# Side-chain swaps in a nanobody against a catfish ribonuclease inhibitor-like protein

The target is a ribonuclease inhibitor-like protein from Siluroidei, possibly a single domain of it.

Target sequence: MTELYLSYNNVGDSGVKSLSAVMENPQCKLEILRLWKCGVSDEGCAALTSALRSNPSHLRKLNLSENKIGDSGKKLLSALKDDEHYKLQTLQ

Starting nanobody, numbered sequentially along the chain: QVQLQESGGGLVQAGGSLRLSCAASERTFSIFLMGWFRQGPGKEREFAAAILRFAPTTYYADSVKGRFTISRDNDKNTVYLQMNSLKPDDTAVYYCAAGEGVHLGYLHRPPPYGYWGQGTQVTVSS

Co-folded model of the target and the binder:
């Protein structure tokens, strides 16, 4: 099981963009991503959800709680929850 | 399967410097943590440094902080350890380690690291 427990770190949108560039490749088998309180905004959410569209089969748990996500980010995340092609079991 | 190859070890006088390299055998899309451990004569393997693939975040053992610098080249799947102001106590076999997962509370412990190199000897003479 591949897990990134990065919570409470200054990852930011820049870090999420870098991580998303790795995650968009279907050979990346990341299953758990914990980004609680990491300074992520709507820009980071867009990068992350775009990567997941390219690699939908592996991520099972995503925690983005206590970040700076506004309405556009929430809409992108809601779309992930509604689509059964993603393997997400938990989205916070 | 990921294989790690260390290089750059050798004999150096106290106060000197060495640069270790660790290259992964292939591009590794699930390796998010790389680091260095060391094992001195008669001692247990201990953490030296770690780096995340996707952020400028680095971690150091207190015994090497300020003297060692870990860095990475993600395009080459390579991590480096620049070791300055070397002391005889730094004499050890240095192991490159890599993990598919990251848990920030456990970076200093071996279990998060699923892949290990063969080790390279560093000897610091007085």
């Amino acid at each position: 099981m591949t897990e990134l427990y990065l919570s409470y770190n200054n990852v930011g949108d820049s870090g999420v963009k870098s991580l998303s560039a790795v995650m968009e490749n279907p050979q990346c088998k990341l299953e758990i991503l914990r980004l609680w309180k990491c300074g992520v905004s709507d820009e980071g959410c867009a990068a992350l959800t775009s990567a997941l569209r390219s690699n939908p089969s592996h991520l099972r748990k995503l925690n983005l709680s206590e970040n700076k996500i506004g309405d556009s980010g929430k809409k992108l995340l809601s779309a992930l929850k509604d689509d059964e092609h993603y393997k997400l079991q938990t989205l916070q | 399967q990921v294989q790690l190859q260390e290089s750059g070890g050798g004999l150096v006088q106290a106060g000197g410097s060495l640069r270790l390299s660790c290259a992964a055998s292939e591009r590794t899309f699930s390796i998010f943590l790389m680091g260095w451990f060391r094992q001195g004569p008669g001692k247990e393997r201990e953490f030296a440094a770690a780096i995340l693939r996707f952020a400028p975040t680095t971690y150091y053992a207190d015994s090497v902080k300020g003297r060692f610098t870990i860095s990475r080249d993600n395009d080459k799947n390579t991590v480096y350890l620049q070791m300055n102001s070397l002391k005889p106590d730094d004499t050890a076999v240095y192991y490159c380690a890599a993990g598919e997962g990251v848990h920030l509370g456990y970076l200093h412990r071996p279990p998060p690291y699923g892949y290990w190199g063969q080790g390279t000897q560093v000897t610091v003479s007085s």

Every structure and binding outcome here is computed rather than measured.

## Threonine 57 to asparagine, leucine 104 to isoleucine

Predicted binding after these nanobody swaps is on par with that of the starting design. In CDR2, Asn57 brushes target residues Asn9 to Val11, where threonine made no lasting contact. In CDR3, Leu104 lay against target Leu6 and Asn9; isoleucine keeps Asn9 and trades Leu6 for Tyr5, adding a backbone hydrogen bond there. The binder's Ser30, however, loses its bond to target Lys29. Neither swap is kept.

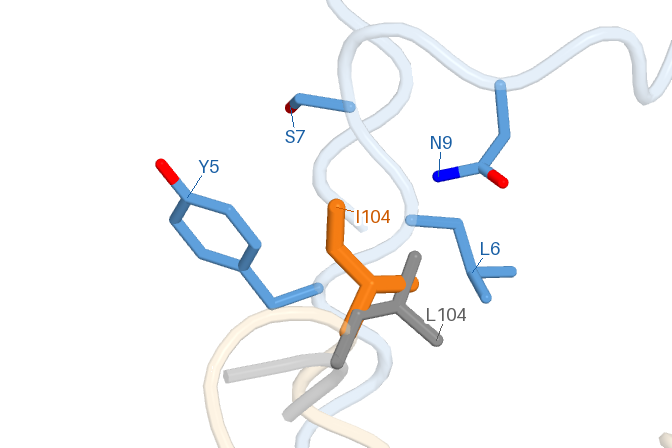
Leucine 104 to isoleucine near target Tyr5, Leu6 and Asn9, with the old side chain gray, the new one orange and the target's residues blue. Dashes in these pictures mark polar contacts in a single prediction; the description keeps to bonds found in a majority of the models.

## Leucine 52 to tyrosine, glycine 101 to lysine, valine 102 to serine, leucine 104 to tryptophan

This mutant is predicted to associate less readily than the starting design, and its position on the target is uncertain. The binder's Val102 pairs its backbone with target Glu3 and Tyr5, in an extended strand, while covering Leu4 and Leu6. Serine offers less hydrophobic surface, and the other swaps add bulk, but no single cause can be identified.

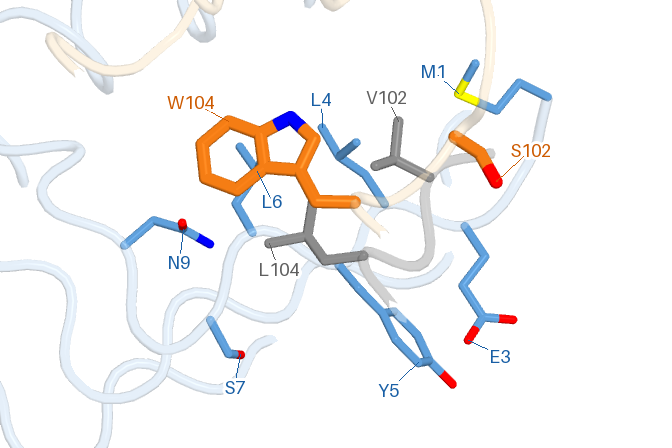
Leucine 104 to tryptophan and valine 102 to serine beside target Glu3 to Ser7.

## Leucine 104 to isoleucine

In the prediction, this mutant seems to bind about as strongly as the starting design. Ile104 again leaves target Leu6 to bond with the backbone of Tyr5, a plausible fit because beta-branched residues favor strands. Binder Leu52 now covers target Leu6, and binder Tyr59 bonds to target Asn9. In exchange, binder Ser30 and Phe32 lose contacts with target residues Cys28 to Leu30. The starting design stays.

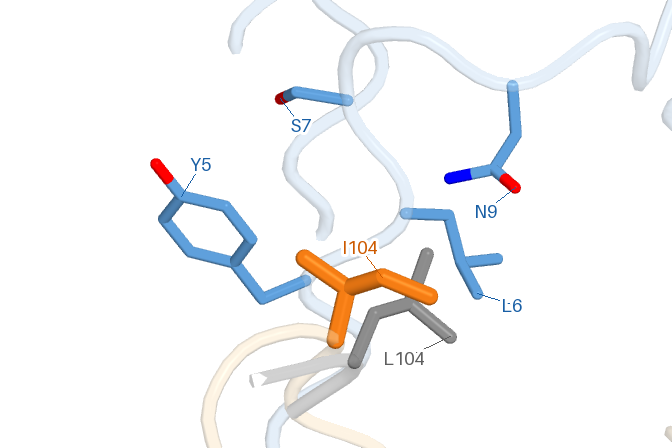
Leucine 104 to isoleucine beside target Tyr5, Leu6 and Asn9.

## Phenylalanine 29 to arginine, leucine 52 to phenylalanine, glycine 101 to leucine, histidine 103 to lysine

Here the predicted binding is worse, with no reliable arrangement of the complex. Originally, binder Phe29 in CDR1 rests against target Asn25, Gln27 and Cys28, and binder His103 against target Tyr5. Replacing these rings with flexible, charged chains may cost packing, though the other swaps could also contribute.

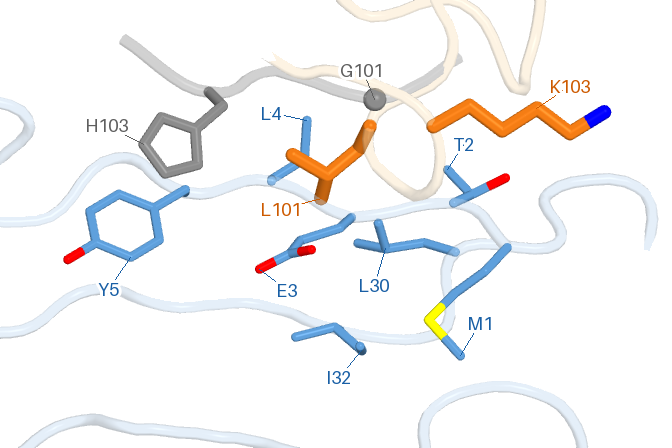
Glycine 101 to leucine and histidine 103 to lysine, laid onto the earlier design's pose, near target Met1 to Tyr5.

## Serine 30 to alanine, phenylalanine 54 to leucine, valine 102 to leucine, leucine 104 to methionine

Modelled binding after these swaps is worse than that of the starting design, and the pose is doubtful. Binder Phe54 spans target Leu4 and Leu6 on the strand and Ser18 and Leu19 on the helix, a patch leucine may fill less well. Alanine also removes the hydroxyl at binder position 30, which bonded to target Lys29. These effects cannot be separated from the CDR3 changes.

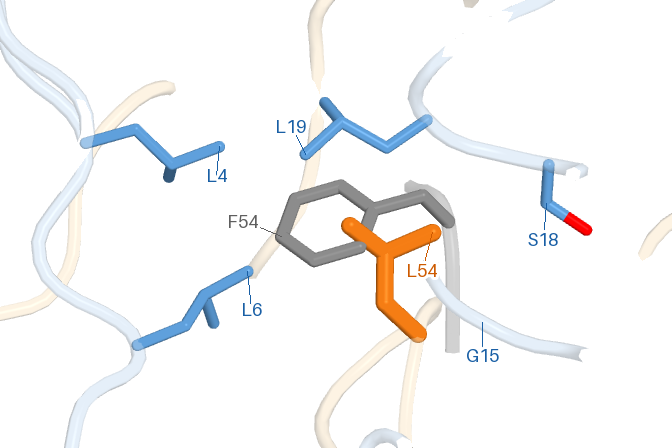
Phenylalanine 54 to leucine among target Leu4, Leu6, Ser18 and Leu19.

## Phenylalanine 29 to tryptophan, glutamate 100 to aspartate

The target is predicted to associate less readily with this mutant, which cannot be placed with certainty. Tryptophan may be too large where binder Phe29 meets the target's Asn25 to Cys28 loop. Binder Glu100 only grazes target Thr2 to Leu4, but shortening it could matter too.

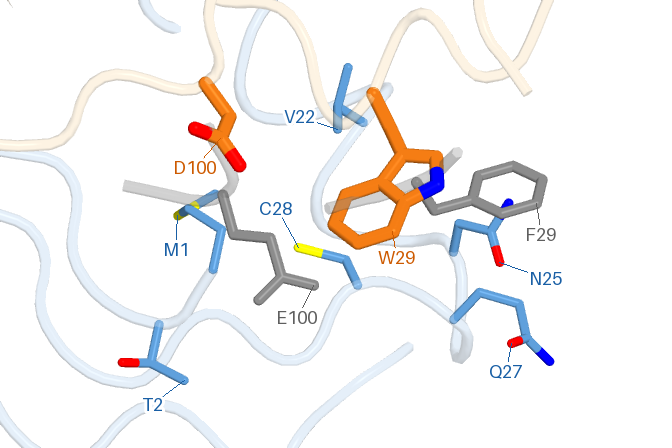
Phenylalanine 29 to tryptophan and glutamate 100 to aspartate, with target Thr2, Asn25, Gln27 and Cys28.

## Phenylalanine 32 to tyrosine, glutamate 100 to aspartate

This mutant appears, by computation, to bind less strongly, again without a dependable pose. Binder Phe32 nestles among target Thr2, Leu4, Leu19, Val22, Cys28 and Leu30, a largely hydrophobic setting where a hydroxyl may lack a partner. Yet Asp100 is shared with the previous mutant and could explain both results.

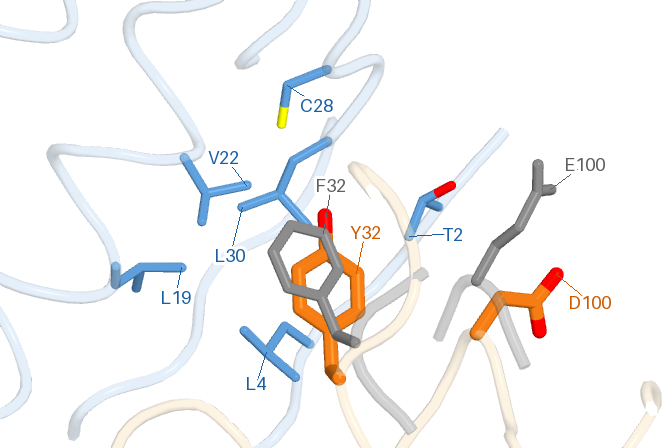
Phenylalanine 32 to tyrosine and glutamate 100 to aspartate, with target Thr2, Leu4, Leu19, Val22 and Leu30.

## Leucine 104 to histidine

This lone swap gives worse predicted binding and an unresolved pose. The binder loses the leucine that lay against target Leu6 and Asn9. Since isoleucine is tolerated, the position probably prefers an aliphatic side chain to a polar ring.

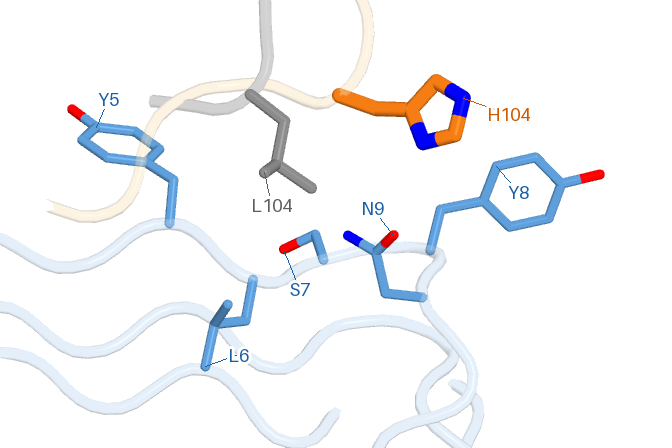
Leucine 104 to histidine beside target Tyr5 to Asn9.

## Arginine 53 to threonine, leucine 104 to isoleucine

Predicted binding after this pair is better than that of the starting design. Ile104 brings the same contact changes it made alone, while binder Thr53 gives up arginine's contact with target Val22. Because Ile104 alone was neutral, the gain points to Thr53, at least in this pairing, though the contacts do not explain it. This becomes the best design so far.

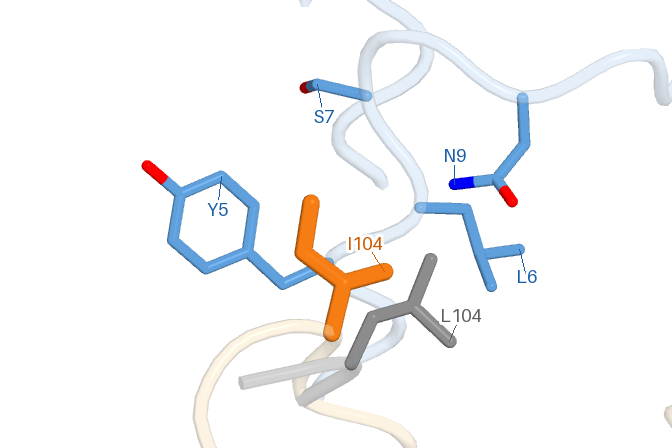
Leucine 104 to isoleucine, with target Tyr5, Leu6, Ser7 and Asn9.

## Leucine 52 to phenylalanine, phenylalanine 54 to leucine, threonine 57 to valine, glycine 101 to serine

This mutant is predicted to associate far less readily than the best design so far, and has no trustworthy pose. Binder Leu52 and Phe54 both cover target Leu6, so exchanging their shapes may spoil a snug fit. Binder positions 57 and 101 made only glancing contacts, but cannot be ruled out.

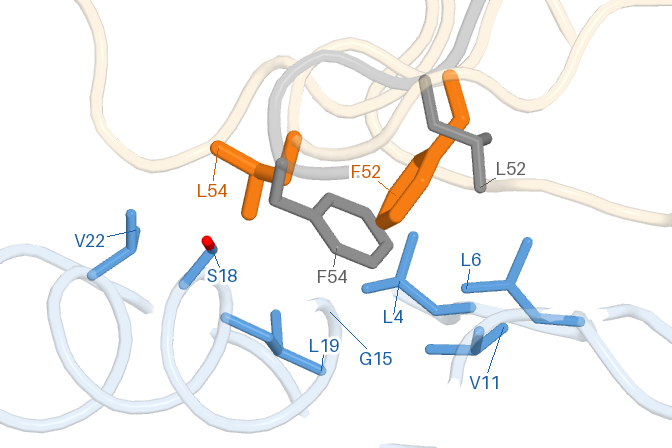
Phenylalanine 54 to leucine and leucine 52 to phenylalanine near target Leu4, Leu6, Ser18 and Leu19.

## Phenylalanine 29 to leucine, valine 102 to alanine

The modelled mutant seems to bind about as strongly as the best design so far. Binder Leu29 loses the ring's contacts with target Val22 and Asn25. Binder Ala102 no longer covers target Leu4 and Leu6, but retains the backbone bonds to Glu3 and Tyr5, suggesting that strand pairing matters more here than side-chain bulk. Neither swap is kept.

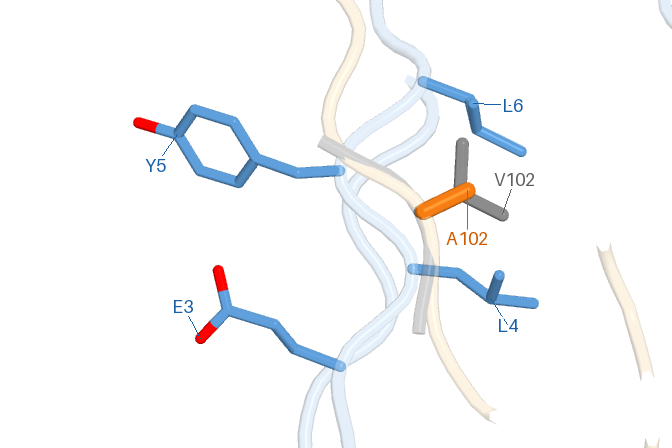
Valine 102 to alanine opposite target Glu3 to Leu6.

## Phenylalanine 29 to leucine, phenylalanine 32 to aspartate, phenylalanine 54 to tyrosine, tyrosine 59 to glutamine

Here the predicted binding is far worse, with no credible placement. Leu29 was just tolerated, so suspicion falls on the other swaps. Asp32 would put a charge against target Leu4, Leu19 and Val22, Tyr54 adds a hydroxyl near the same patch, and Gln59 replaces the tyrosine bonded to target Asn9.

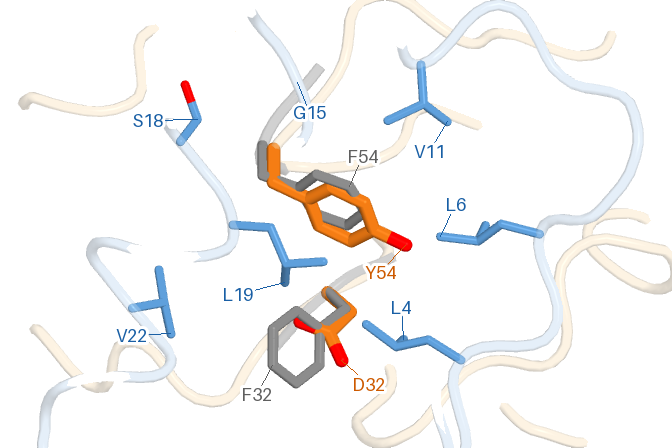
Phenylalanine 54 to tyrosine and phenylalanine 32 to aspartate, laid onto the earlier design's pose, near target Leu4, Leu6, Leu19 and Val22.

## Serine 30 to asparagine

Computed binding after this swap is better than that of the best design so far. Binder Ser30 had lost its hold on the target. The longer asparagine hydrogen-bonds to the backbone of target Gln27 and Lys29 and leans against Cys28, while binder Phe32 regains target Leu30. An amide can both donate and accept hydrogen bonds, which likely suits this loop. The swap is carried forward.

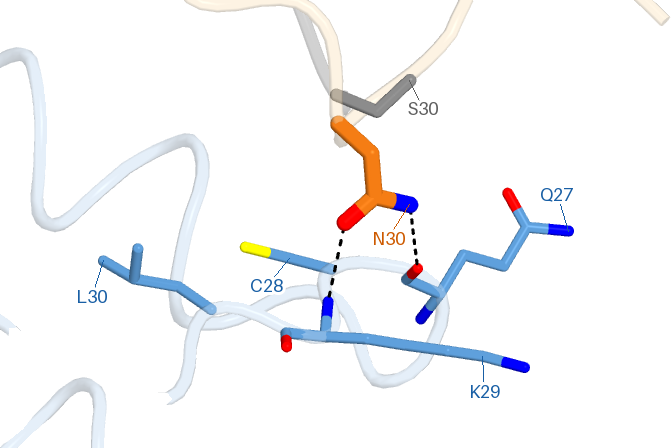
Serine 30 to asparagine beside target Gln27, Cys28 and Lys29.

## Threonine 57 to asparagine, glutamate 100 to serine

This mutant is predicted to associate as readily as the best design so far. Binder Asn57 skims target Asn10 and Val11 as well as Asn9, and binder Ser100 grazes target Thr2 just as glutamate did. Neither makes a firm contact, and neither is kept.

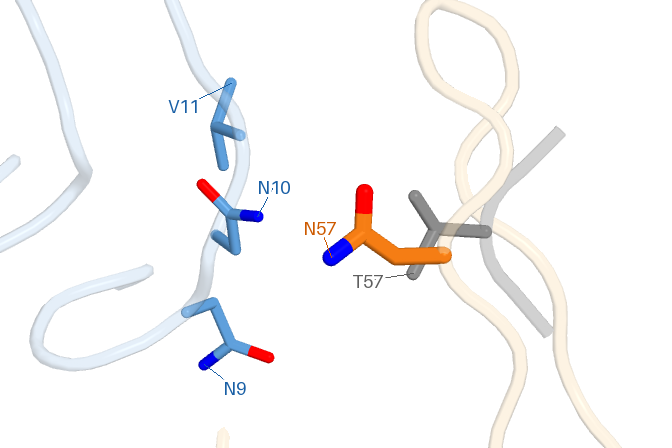
Threonine 57 to asparagine near target Asn9, Asn10 and Val11.

## Proline 56 to alanine, glutamate 100 to serine, glycine 101 to isoleucine, glycine 105 to glutamate

The prediction suggests that this mutant binds more strongly than the best design so far. Binder Ser100 now pairs its backbone with target Glu3, and Ile101 lies against target Met1, where glycine had no side chain to offer. Binder His103 gains a bond to target Glu3, although Val102 loses target Leu6. Ala56 and Glu105 stay clear of the target. Longer strand pairing may explain the gain, but no swap is isolated. All are carried forward.

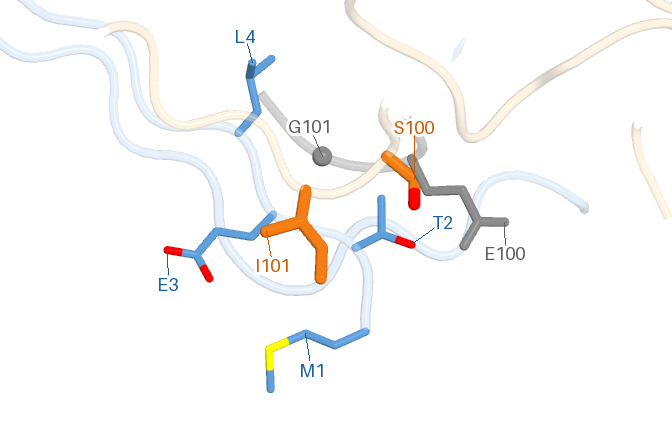
Glycine 101 to isoleucine and glutamate 100 to serine beside target Met1 to Leu4.

## Threonine 28 to asparagine, leucine 107 to arginine

These swaps give better predicted binding than the best design so far, and both are kept. Neither binder position makes lasting contact with the target before or after, so the contacts leave the gain unexplained.

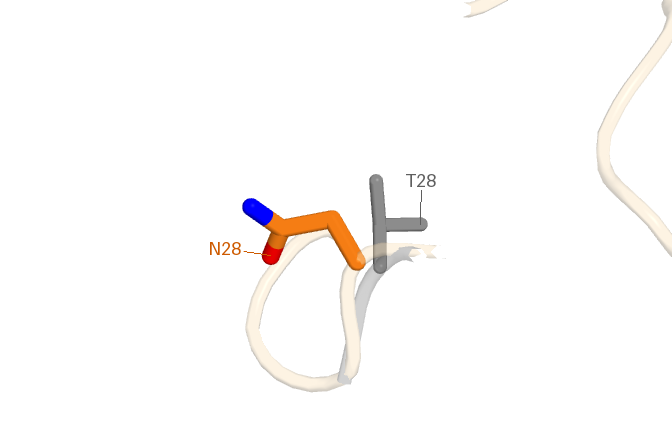
Threonine 28 to asparagine, with no target residue close enough to be drawn.

## The resulting design

That last mutant is the overall best, predicted to bind far better than the start, with a confidently modelled interface. It carries Asn28, Asn30, Thr53, Ala56, Ser100, Ile101, Ile104, Glu105 and Arg107.

Final sequence: QVQLQESGGGLVQAGGSLRLSCAASERNFNIFLMGWFRQGPGKEREFAAAILTFAATTYYADSVKGRFTISRDNDKNTVYLQMNSLKPDDTAVYYCAAGSIVHIEYRHRPPPYGYWGQGTQVTVSS

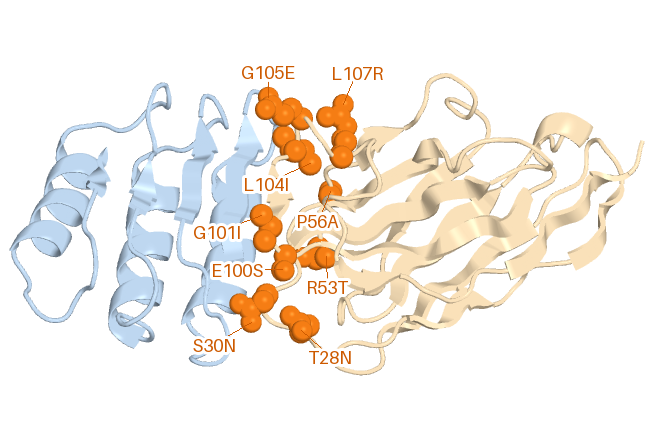
The whole final complex, with the target pale blue, the binder pale orange and side chains that differ from the start as orange spheres.

## What this target wants from a binder

The predictions favor a CDR3 that pairs like a strand with target Glu3 and Tyr5, through the backbone of binder positions 100, 102 and 104. The favored design has isoleucine at 101 against target Met1, histidine at 103 against Glu3 and Tyr5, and an aliphatic residue at 104. Position 102 tolerates valine or alanine.

They also favor hydrophobic cover for target Leu4, Leu6 and Leu19, supplied by binder Phe32, Leu52 and Phe54, with threonine rather than arginine at 53. At the edges, binder Asn30 bonds to the target backbone at Gln27 and Lys29, while binder Thr57 and Tyr59 bond to target Asn10 and Asn9, respectively.

The clearest thing to avoid is histidine at binder position 104. Polar or charged replacements for Phe32, replacing Phe54, aromatics at 52 and aspartate at 100 also accompany weaker predicted binding, though only in combination with other swaps.